The target was Cysteine-rich DPF motif domain-containing protein 1.

Target sequence: MDLSGGSALGLFTCELCEMSSPYSFYGQKPPNTRAIVLLEECYGMKDPFSPEREKFLVLGSKCCLCSKTVCVGMDCSLFYTKRFCLPCVRAHLHQFPEQVQNEVLRKKSVQKMSSS

Starting minibinder sequence: PPSPEQIFLIALIEYLVEKKGISLNKMASVQFEFENGKPYLYIYDENGNELEVLDLDELKEFLKFAKENYGMGREEVKEVFEEMGEDVEELFQ

Modelled complex:
């Protein structure tokens, strides 16, 4: 008996937060769709709770700097034309546009919030 | 070097952040549709939920932004939409 009927291609696991989910495709153009383009090559799945629509969930992708597989969660990665894990964004922060830097600093300020 | 599709997506992301105030990290996909002969570009989040819809007038405004800020002219835009299976000549009227 193989892998439980084969409705998923495999298991996506975020290397930072360990979130796991089955995924049904990897790529930028989901199968059996018209004119849908994902903003990145990513792991995704068809939404099982919307049978009347072809909705796709984006789970995550590989960091373009270190190749770690990371989820789309705000604490794990940031998308700017490509996916970057937050550790890599922080390590190369000055090389990113100001709006990316501000997004990263906003996330850090949650932990270092001064009296406001 | 970035492909026309990559440049288009960069320009679209920047347009949406600047003009629509959408968070940089929320956008996940786009879908082009014709409804009653009029074009619409839908923007979805990572869960497939609709974040924004650009109608014809907004698409023309976006394309002007993309040309002015990213040098993305008619031929590059047509190539991107042809890969989606769409003919978008009326966007350049």
């Amino acid at each position: 008996m193989d892998l439980s009927g084969g409705s998923a291609l495999g298991l996506f696991t975020c290397e930072l937060c360990e979130m796991s989910s089955p995924y049904s495709f990897y790529g930028q153009k989901p199968p059996n769709t018209r004119a849908i383009v994902l903003l990145e090559e990513c792991y995704g799945m068809k939404d099982p709770f919307s049978p009347e629509r072809e909705k796709f969930l984006v789970l995550g992708s590989k960091c373009c700097l270190c190749s770690k597989t990371v989820c789309v969660g705000m604490d794990c990665s940031l998308f700017y034309t490509k996916r970057f894990c937050l550790p890599c964004v922080r390590a190369h922060l000055h090389q990113f546009p100001e709006q990316v830097q501000n997004e990263v600093l906003r996330k850090k300020s949650v932990q270092k919030m001064s009296s406001s | 070097p970035p492909s026309p599709e990559q440049i288009f997506l960069i320009a679209l992301i920047e347009y949406l952040v600047e003009k629509k105030g959408i968070s940089l990290n929320k956008m996940a996909s786009v879908q082009f549709e014709f409804e009653n002969g009029k074009p619409y570009l839908y923007i979805y989040d990572e869960n497939g939920n609709e974040l924004e819809v650009l109608d014809l007038d907004e698409l023309k405004e976006f394309l002007k932004f993309a040309k002015e800020n990213y040098g993305m002219g008619r031929e590059e835009v047509k190539e991107v939409f042809e890969e989606m299976g769409e003919d978008v000549e009326e966007l350049f009227q």

Every structure and binding outcome described here was computed rather than measured.

The first candidate carried I10S, in the binder's first helix, where the isoleucine rested against target T81. With this mutation in place, the binder was predicted to bind about as well as the starting design, which remained the current lead. Serine only grazed T81, and the binder also lost a hydrogen bond from E14 to target Q99 and a contact from M84 to target A35. These interactions appeared to contribute little here.

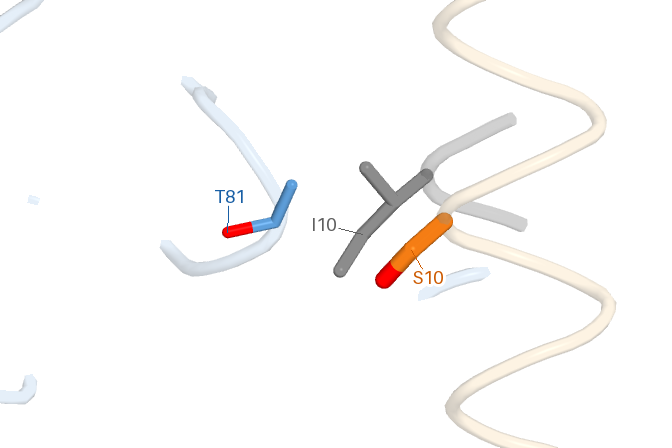
I10S beside target T81, with the old side chain in gray, the new one in orange and the target in blue. Each close-up shows one of several predicted models, with close polar atoms joined by dashes; the discussion ignores those that don't recur across predictions.

E46H altered a binder loop residue that shared a backbone hydrogen bond with target V58 and lay against target V72. The binder bearing it outperformed the current lead in the predictions, and E46H was carried forward. Histidine kept both interactions and added packing against V58, while binder N25 gained contact with target L78. A flat, largely neutral ring probably suited the two valines better than a carboxylate did.

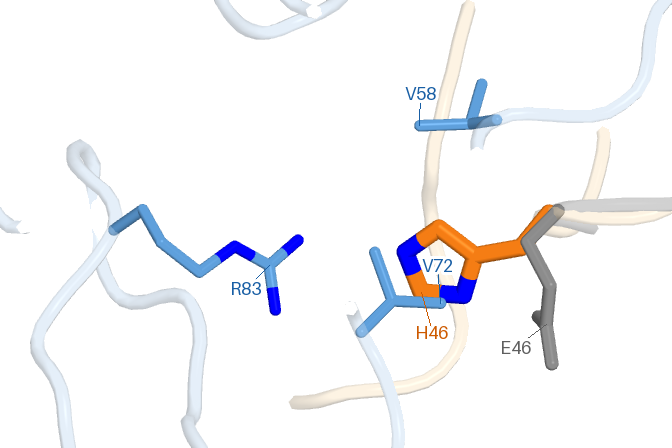
E46H with target V58, V72 and R83.

I10S was then tried on the H46 background, again replacing the isoleucine that met target T81. Its predicted effect on binding was neutral, and it was not kept. Serine made no lasting target contact, and binder L9 lost its packing against target L39. The T81 contact again seemed dispensable.

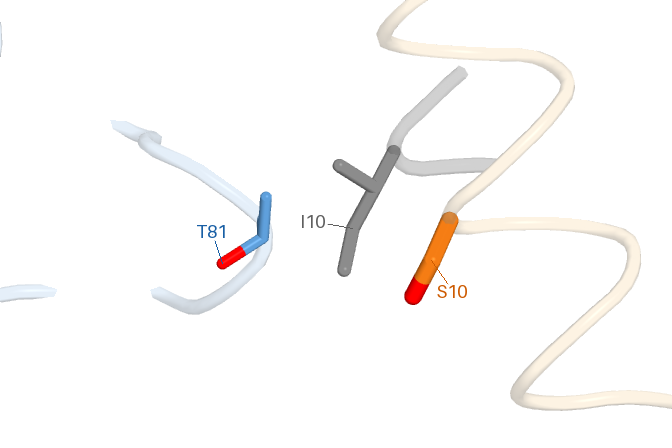
I10S next to target T81.

M84V shortened a residue in the binder's third helix that touched target A35 and V37. With M84V, the binder was expected to hold the target less avidly, so methionine stayed. Valine had no stable contact with the target, suggesting that hydrophobic character was insufficient without the length to reach this strand.

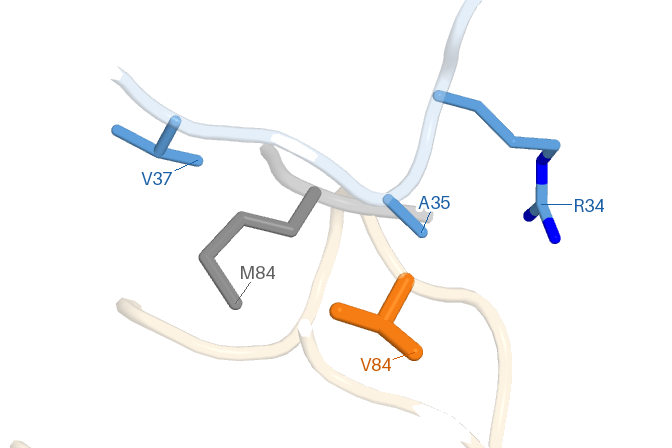
M84V with target R34, A35 and V37.

M27K placed a positive charge in a binder loop, where methionine only brushed target L39. The candidate's predicted affinity was far lower than that of the current lead, and it was set aside. No reliable bound arrangement emerged, so there were no new contacts to interpret. The methionine may have had a structural role that its slight target contact did not reveal.

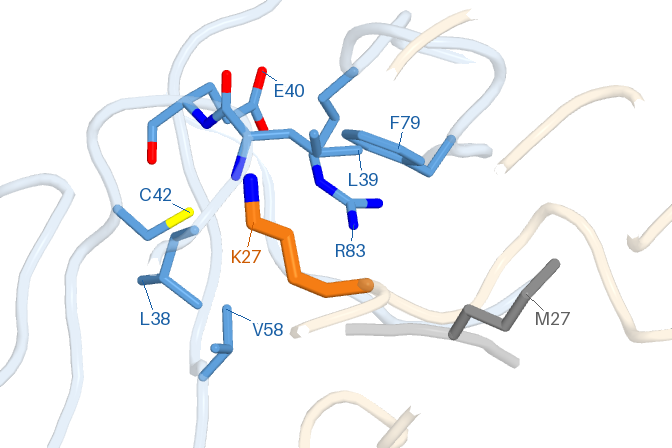
M27K amid target residues including L39, V58, F79 and R83.

G48A added a methyl group to a binder loop glycine whose backbone was hydrogen-bonded to that of target F56. The mutation yielded a binder computed to be about equivalent to the current lead, and glycine was retained. Alanine leaned on target K55, but the F56 bond disappeared, as did one between binder N49 and K55. The new packing may have offset those losses.

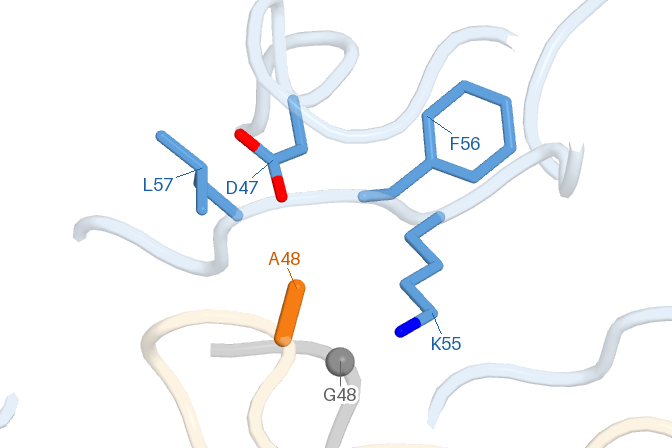
G48A with target D47, K55, F56 and L57.

M27E put a negative charge in place of the binder methionine that lightly touched target L39. With it, the binder was predicted to bind far worse, and the current lead stood. The complex again could not be modelled with confidence. Since both charges were costly, the problem was probably the loss of methionine's fit or nonpolar character rather than the sign of the charge.

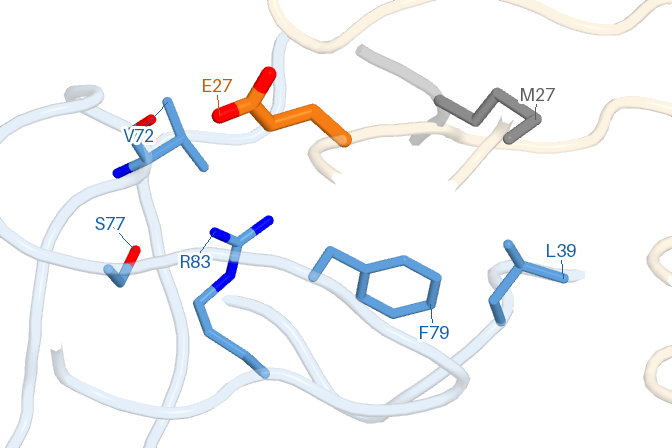
M27E with target L39, V72, S77, F79 and R83.

H46A removed the binder ring that lay across target V58 and V72. The binder bearing it underperformed the current lead in the predictions and was dropped. Alanine preserved the backbone hydrogen bond to V58 but packed against neither valine, which suggested that side-chain coverage added something beyond the backbone pairing.

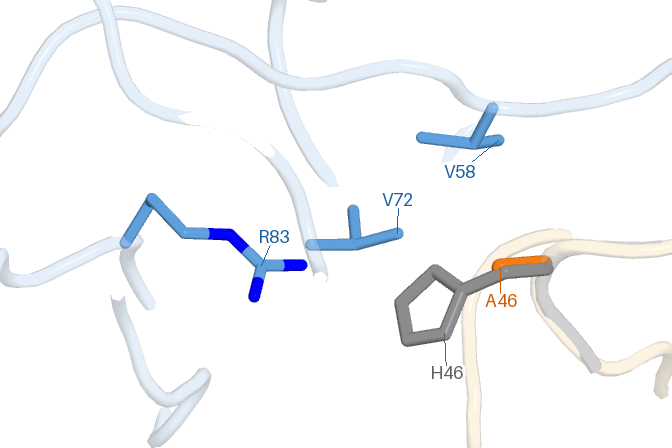
H46A with target V58, V72 and R83.

I10K exchanged the binder isoleucine beside target T81 for a long, charged residue. The computed effect on binding was neutral, leaving the current lead unchanged. Lysine still rested on T81, perhaps through its methylene groups. Taken with the serine results, this marked position 10 as tolerant in both size and polarity.

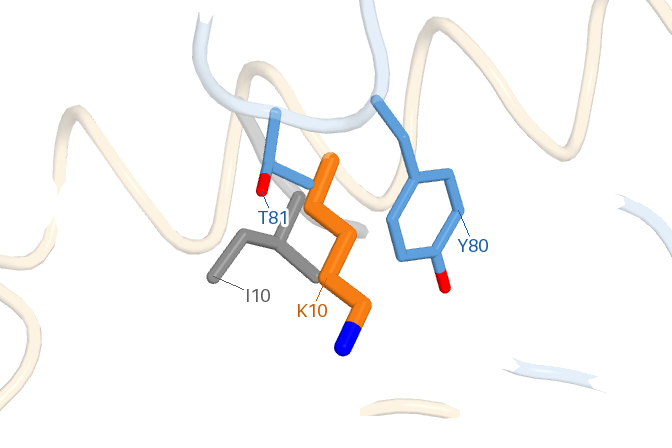
I10K near target Y80 and T81.

N25Y enlarged a binder loop residue that touched target L78 and hydrogen-bonded to the backbone of target F79. The predictions indicated that this candidate might well bind less avidly, and asparagine was kept. Tyrosine reached target M74, L78, E103 and K107 but gave up the hydrogen bond. A broader contact apparently could not replace a well-placed polar one.

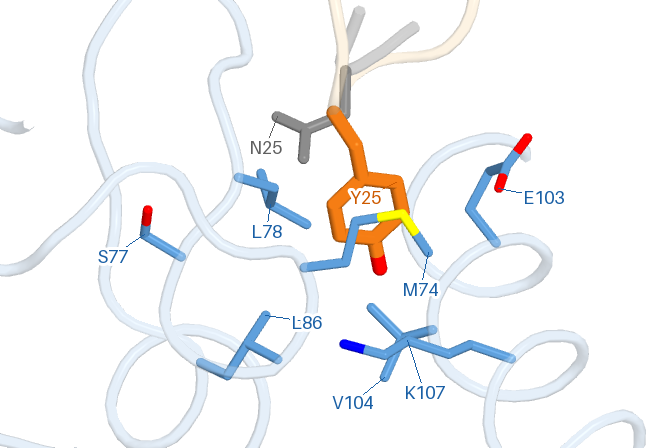
N25Y among target residues including M74, L78, E103 and K107.

S29Y introduced an aromatic ring on the binder's first strand, where serine contacted target L38. Predicted affinity was higher than for the current lead, and S29Y/E46H took its place. Tyrosine packed against target I36, L38 and F56 and hydrogen-bonded to the F56 backbone, while binder L9 gained contact with target V37. The likely advantage was that the ring covered a hydrophobic patch too wide for serine while its hydroxyl found a polar partner.

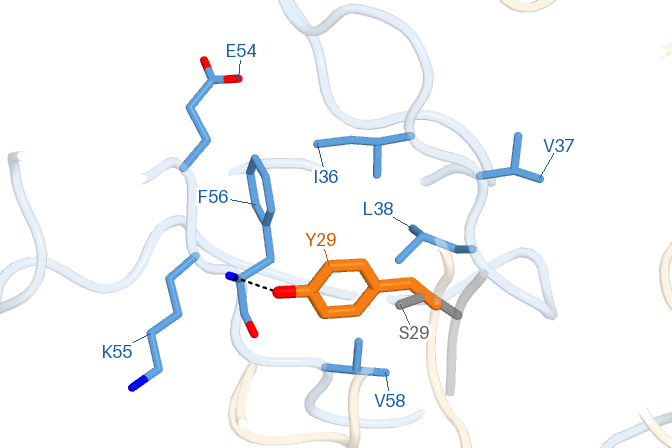
S29Y with target residues including I36, L38 and F56.

L9K changed a leucine in the binder's first helix that sat on target V37 and L39. Applied to the current lead, it yielded a binder predicted to be looser and was not adopted. Lysine kept both contacts and added hydrogen bonds to target Q28 and the backbone of target L38. However, binder E5 lost a salt bridge to target K29, binder N25 left target L78, and binder M84 lost a backbone hydrogen bond to target A35. Those losses, and the cost of partly burying a charge, probably outweighed the new bonds.

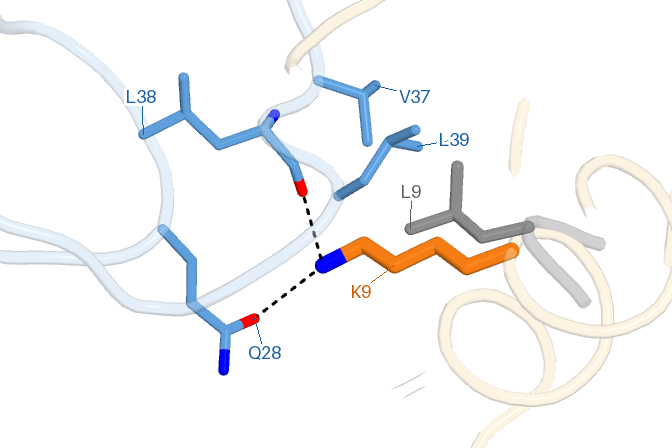
L9K with target Q28, V37, L38 and L39.

M27L substituted another nonpolar residue for the binder methionine that skimmed target L39. With leucine in place, modelled binding was far worse, and the mutation was discarded. Leucine touched L39 just as lightly. Binder E33 and Y42 gained contacts with target R53, while binder E5 and N25 lost theirs with target K29 and L78, respectively. These shifts did not readily explain so large a drop. All three replacements at position 27 were consistent with a need for methionine's flexible, unbranched, uncharged side chain.

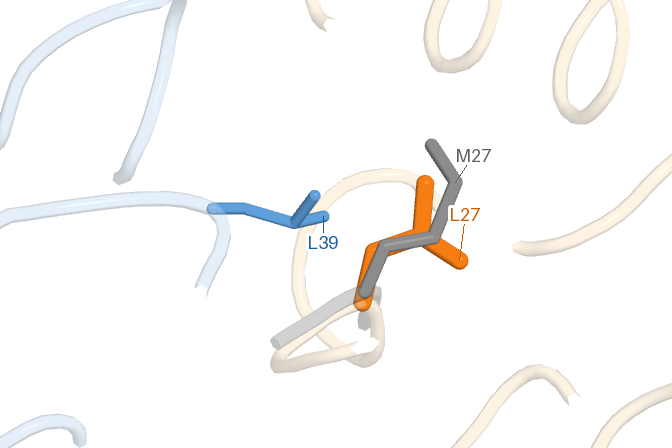
M27L beside target L39.

F32L altered a residue of the binder's first strand that paired with target A35 through a backbone hydrogen bond. The binder bearing it was predicted to perform like the current lead, which was retained. The bond survived, although binder E86 lost contact with A35. An aromatic ring did not seem necessary for this pairing.

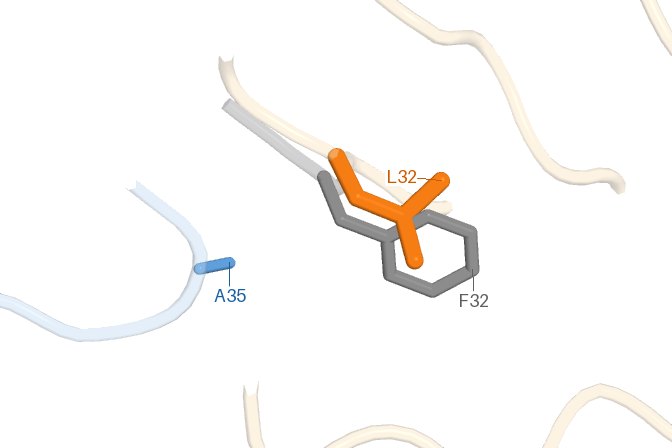
F32L beside target A35.

H46Q put an amide in place of the binder ring covering target V58 and V72. Its predicted effect on binding was negative, so histidine stayed. Glutamine kept the V58 backbone bond and the V72 contact but no longer packed against V58, and binder M84 lost its backbone bond to target A35. Glutamate, alanine and glutamine all lacked the V58 packing, making it a likely source of histidine's advantage.

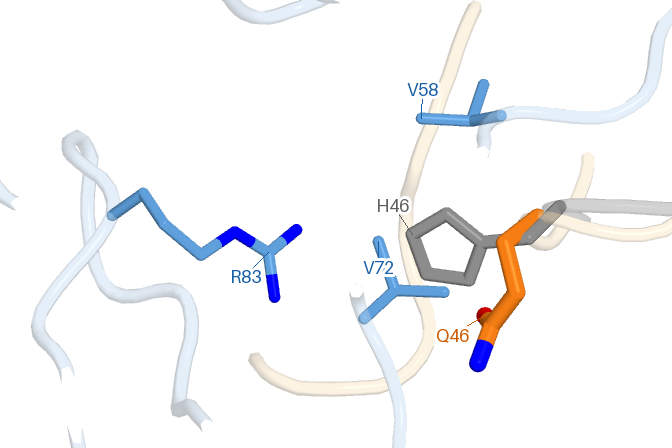
H46Q with target V58, V72 and R83.

F32M returned to the binder phenylalanine whose backbone bonded to target A35. With methionine there, the binder was expected to bind less avidly, and the current lead was unchanged. The hydrogen bond persisted, so the contacts offered no explanation. Phenylalanine and leucine may have supported the strand within the binder better than the more flexible methionine.

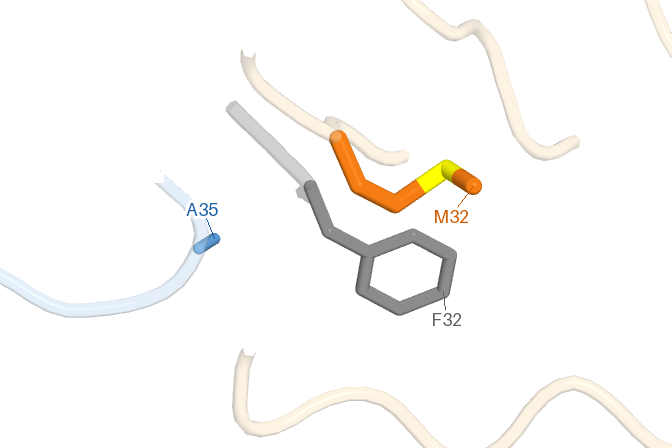
F32M next to target A35.

A28T enlarged an alanine on the binder's first strand that shared a backbone hydrogen bond with target L39 and sat against target V58. The candidate's computed affinity was far lower than that of the current lead, and it was set aside. Threonine retained both interactions, leaving the cause unclear. Its branched, polar side chain may have fitted poorly in a space suited to a methyl group.

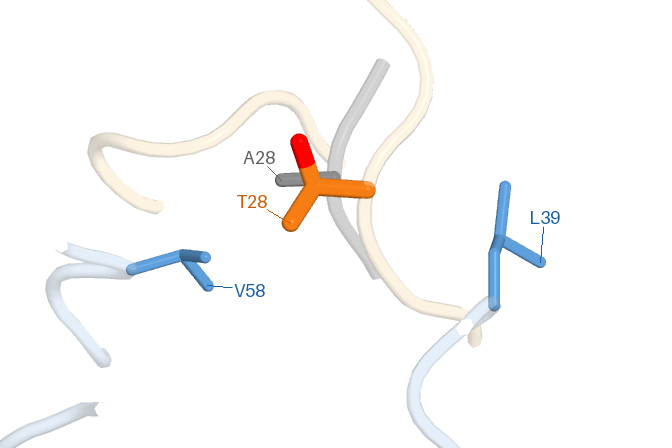
A28T with target L39 and V58.

E5L replaced a glutamate in the binder's first helix that formed a salt bridge with target K29. The mutation yielded a binder predicted to be tighter, and it joined the current lead. Leucine gave up the salt bridge and settled against target V37. Exposed ion pairs often contribute little because water competes for both partners, so extending the hydrophobic cover over V37 was plausibly the better exchange.

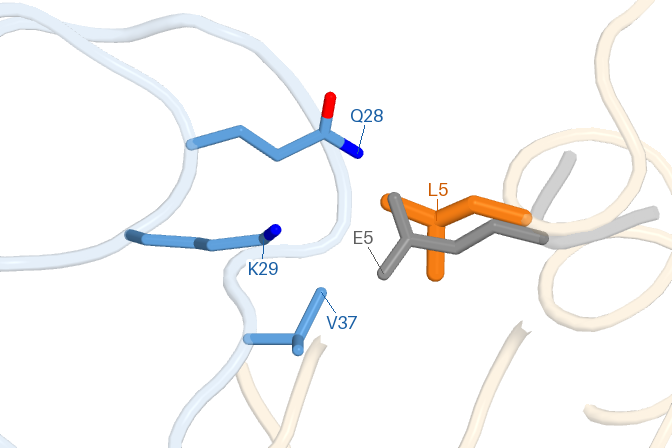
E5L with target Q28, K29 and V37.

A28R put a long, charged side chain at the binder alanine that paired with target L39 and touched target V58. With it in place, the binder was predicted to bind far worse, and alanine was kept. Arginine maintained both interactions and reached target V72, but its charge came close to target R83, and binder H46 lost its packing against V58. Repulsion may have added to the penalty, although the threonine result pointed to limited room as the shared cause.

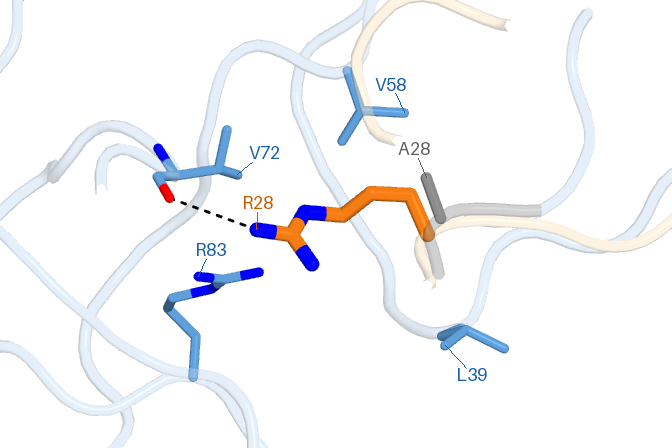
A28R with target L39, V58, V72 and R83.

The best design overall was E5L/S29Y/E46H. Its interface was modelled with confidence, and its predicted binding was far better than that of the starting design.

Final sequence: PPSPLQIFLIALIEYLVEKKGISLNKMAYVQFEFENGKPYLYIYDHNGNELEVLDLDELKEFLKFAKENYGMGREEVKEVFEEMGEDVEELFQ

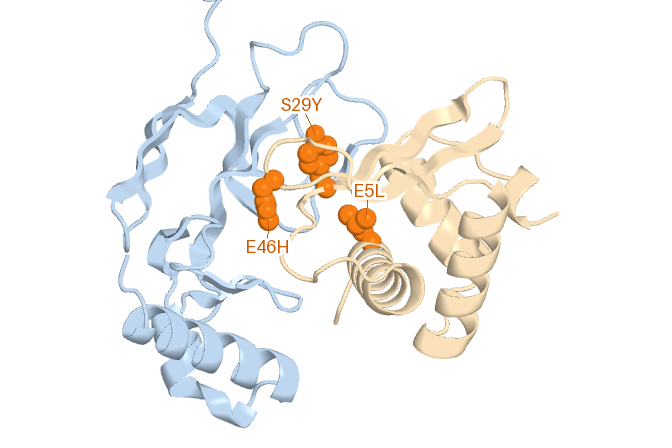
The final complex, with the target in pale blue, the binder in pale orange and the side chains of E5L/S29Y/E46H as orange spheres.

The predictions favored a binder that paired with the target's strands through its backbone and covered the neighboring nonpolar side chains. Binder A28, V30 and F32 hydrogen-bonded to target L39, V37 and A35, respectively, while binder H46 and G48 paired with target V58 and F56. Around this framework, the preferred binder residues were leucines at 5 and 9 over target V37, a long methionine at 84 reaching target A35 and V37, tyrosine at 29 across target I36, L38 and F56, and histidine at 46 against target V58 and V72. Asparagine was preferred to tyrosine at binder position 25, where it bonded to the backbone of target F79.

Binder position 10 accepted serine or lysine, and position 32 accepted leucine but not methionine. The predictions disfavored lysine at 9, a shorter side chain at 84 and loss of the ring at 46. Most strongly, they favored keeping methionine at 27, despite its slight target contact, and a side chain as small as alanine at 28.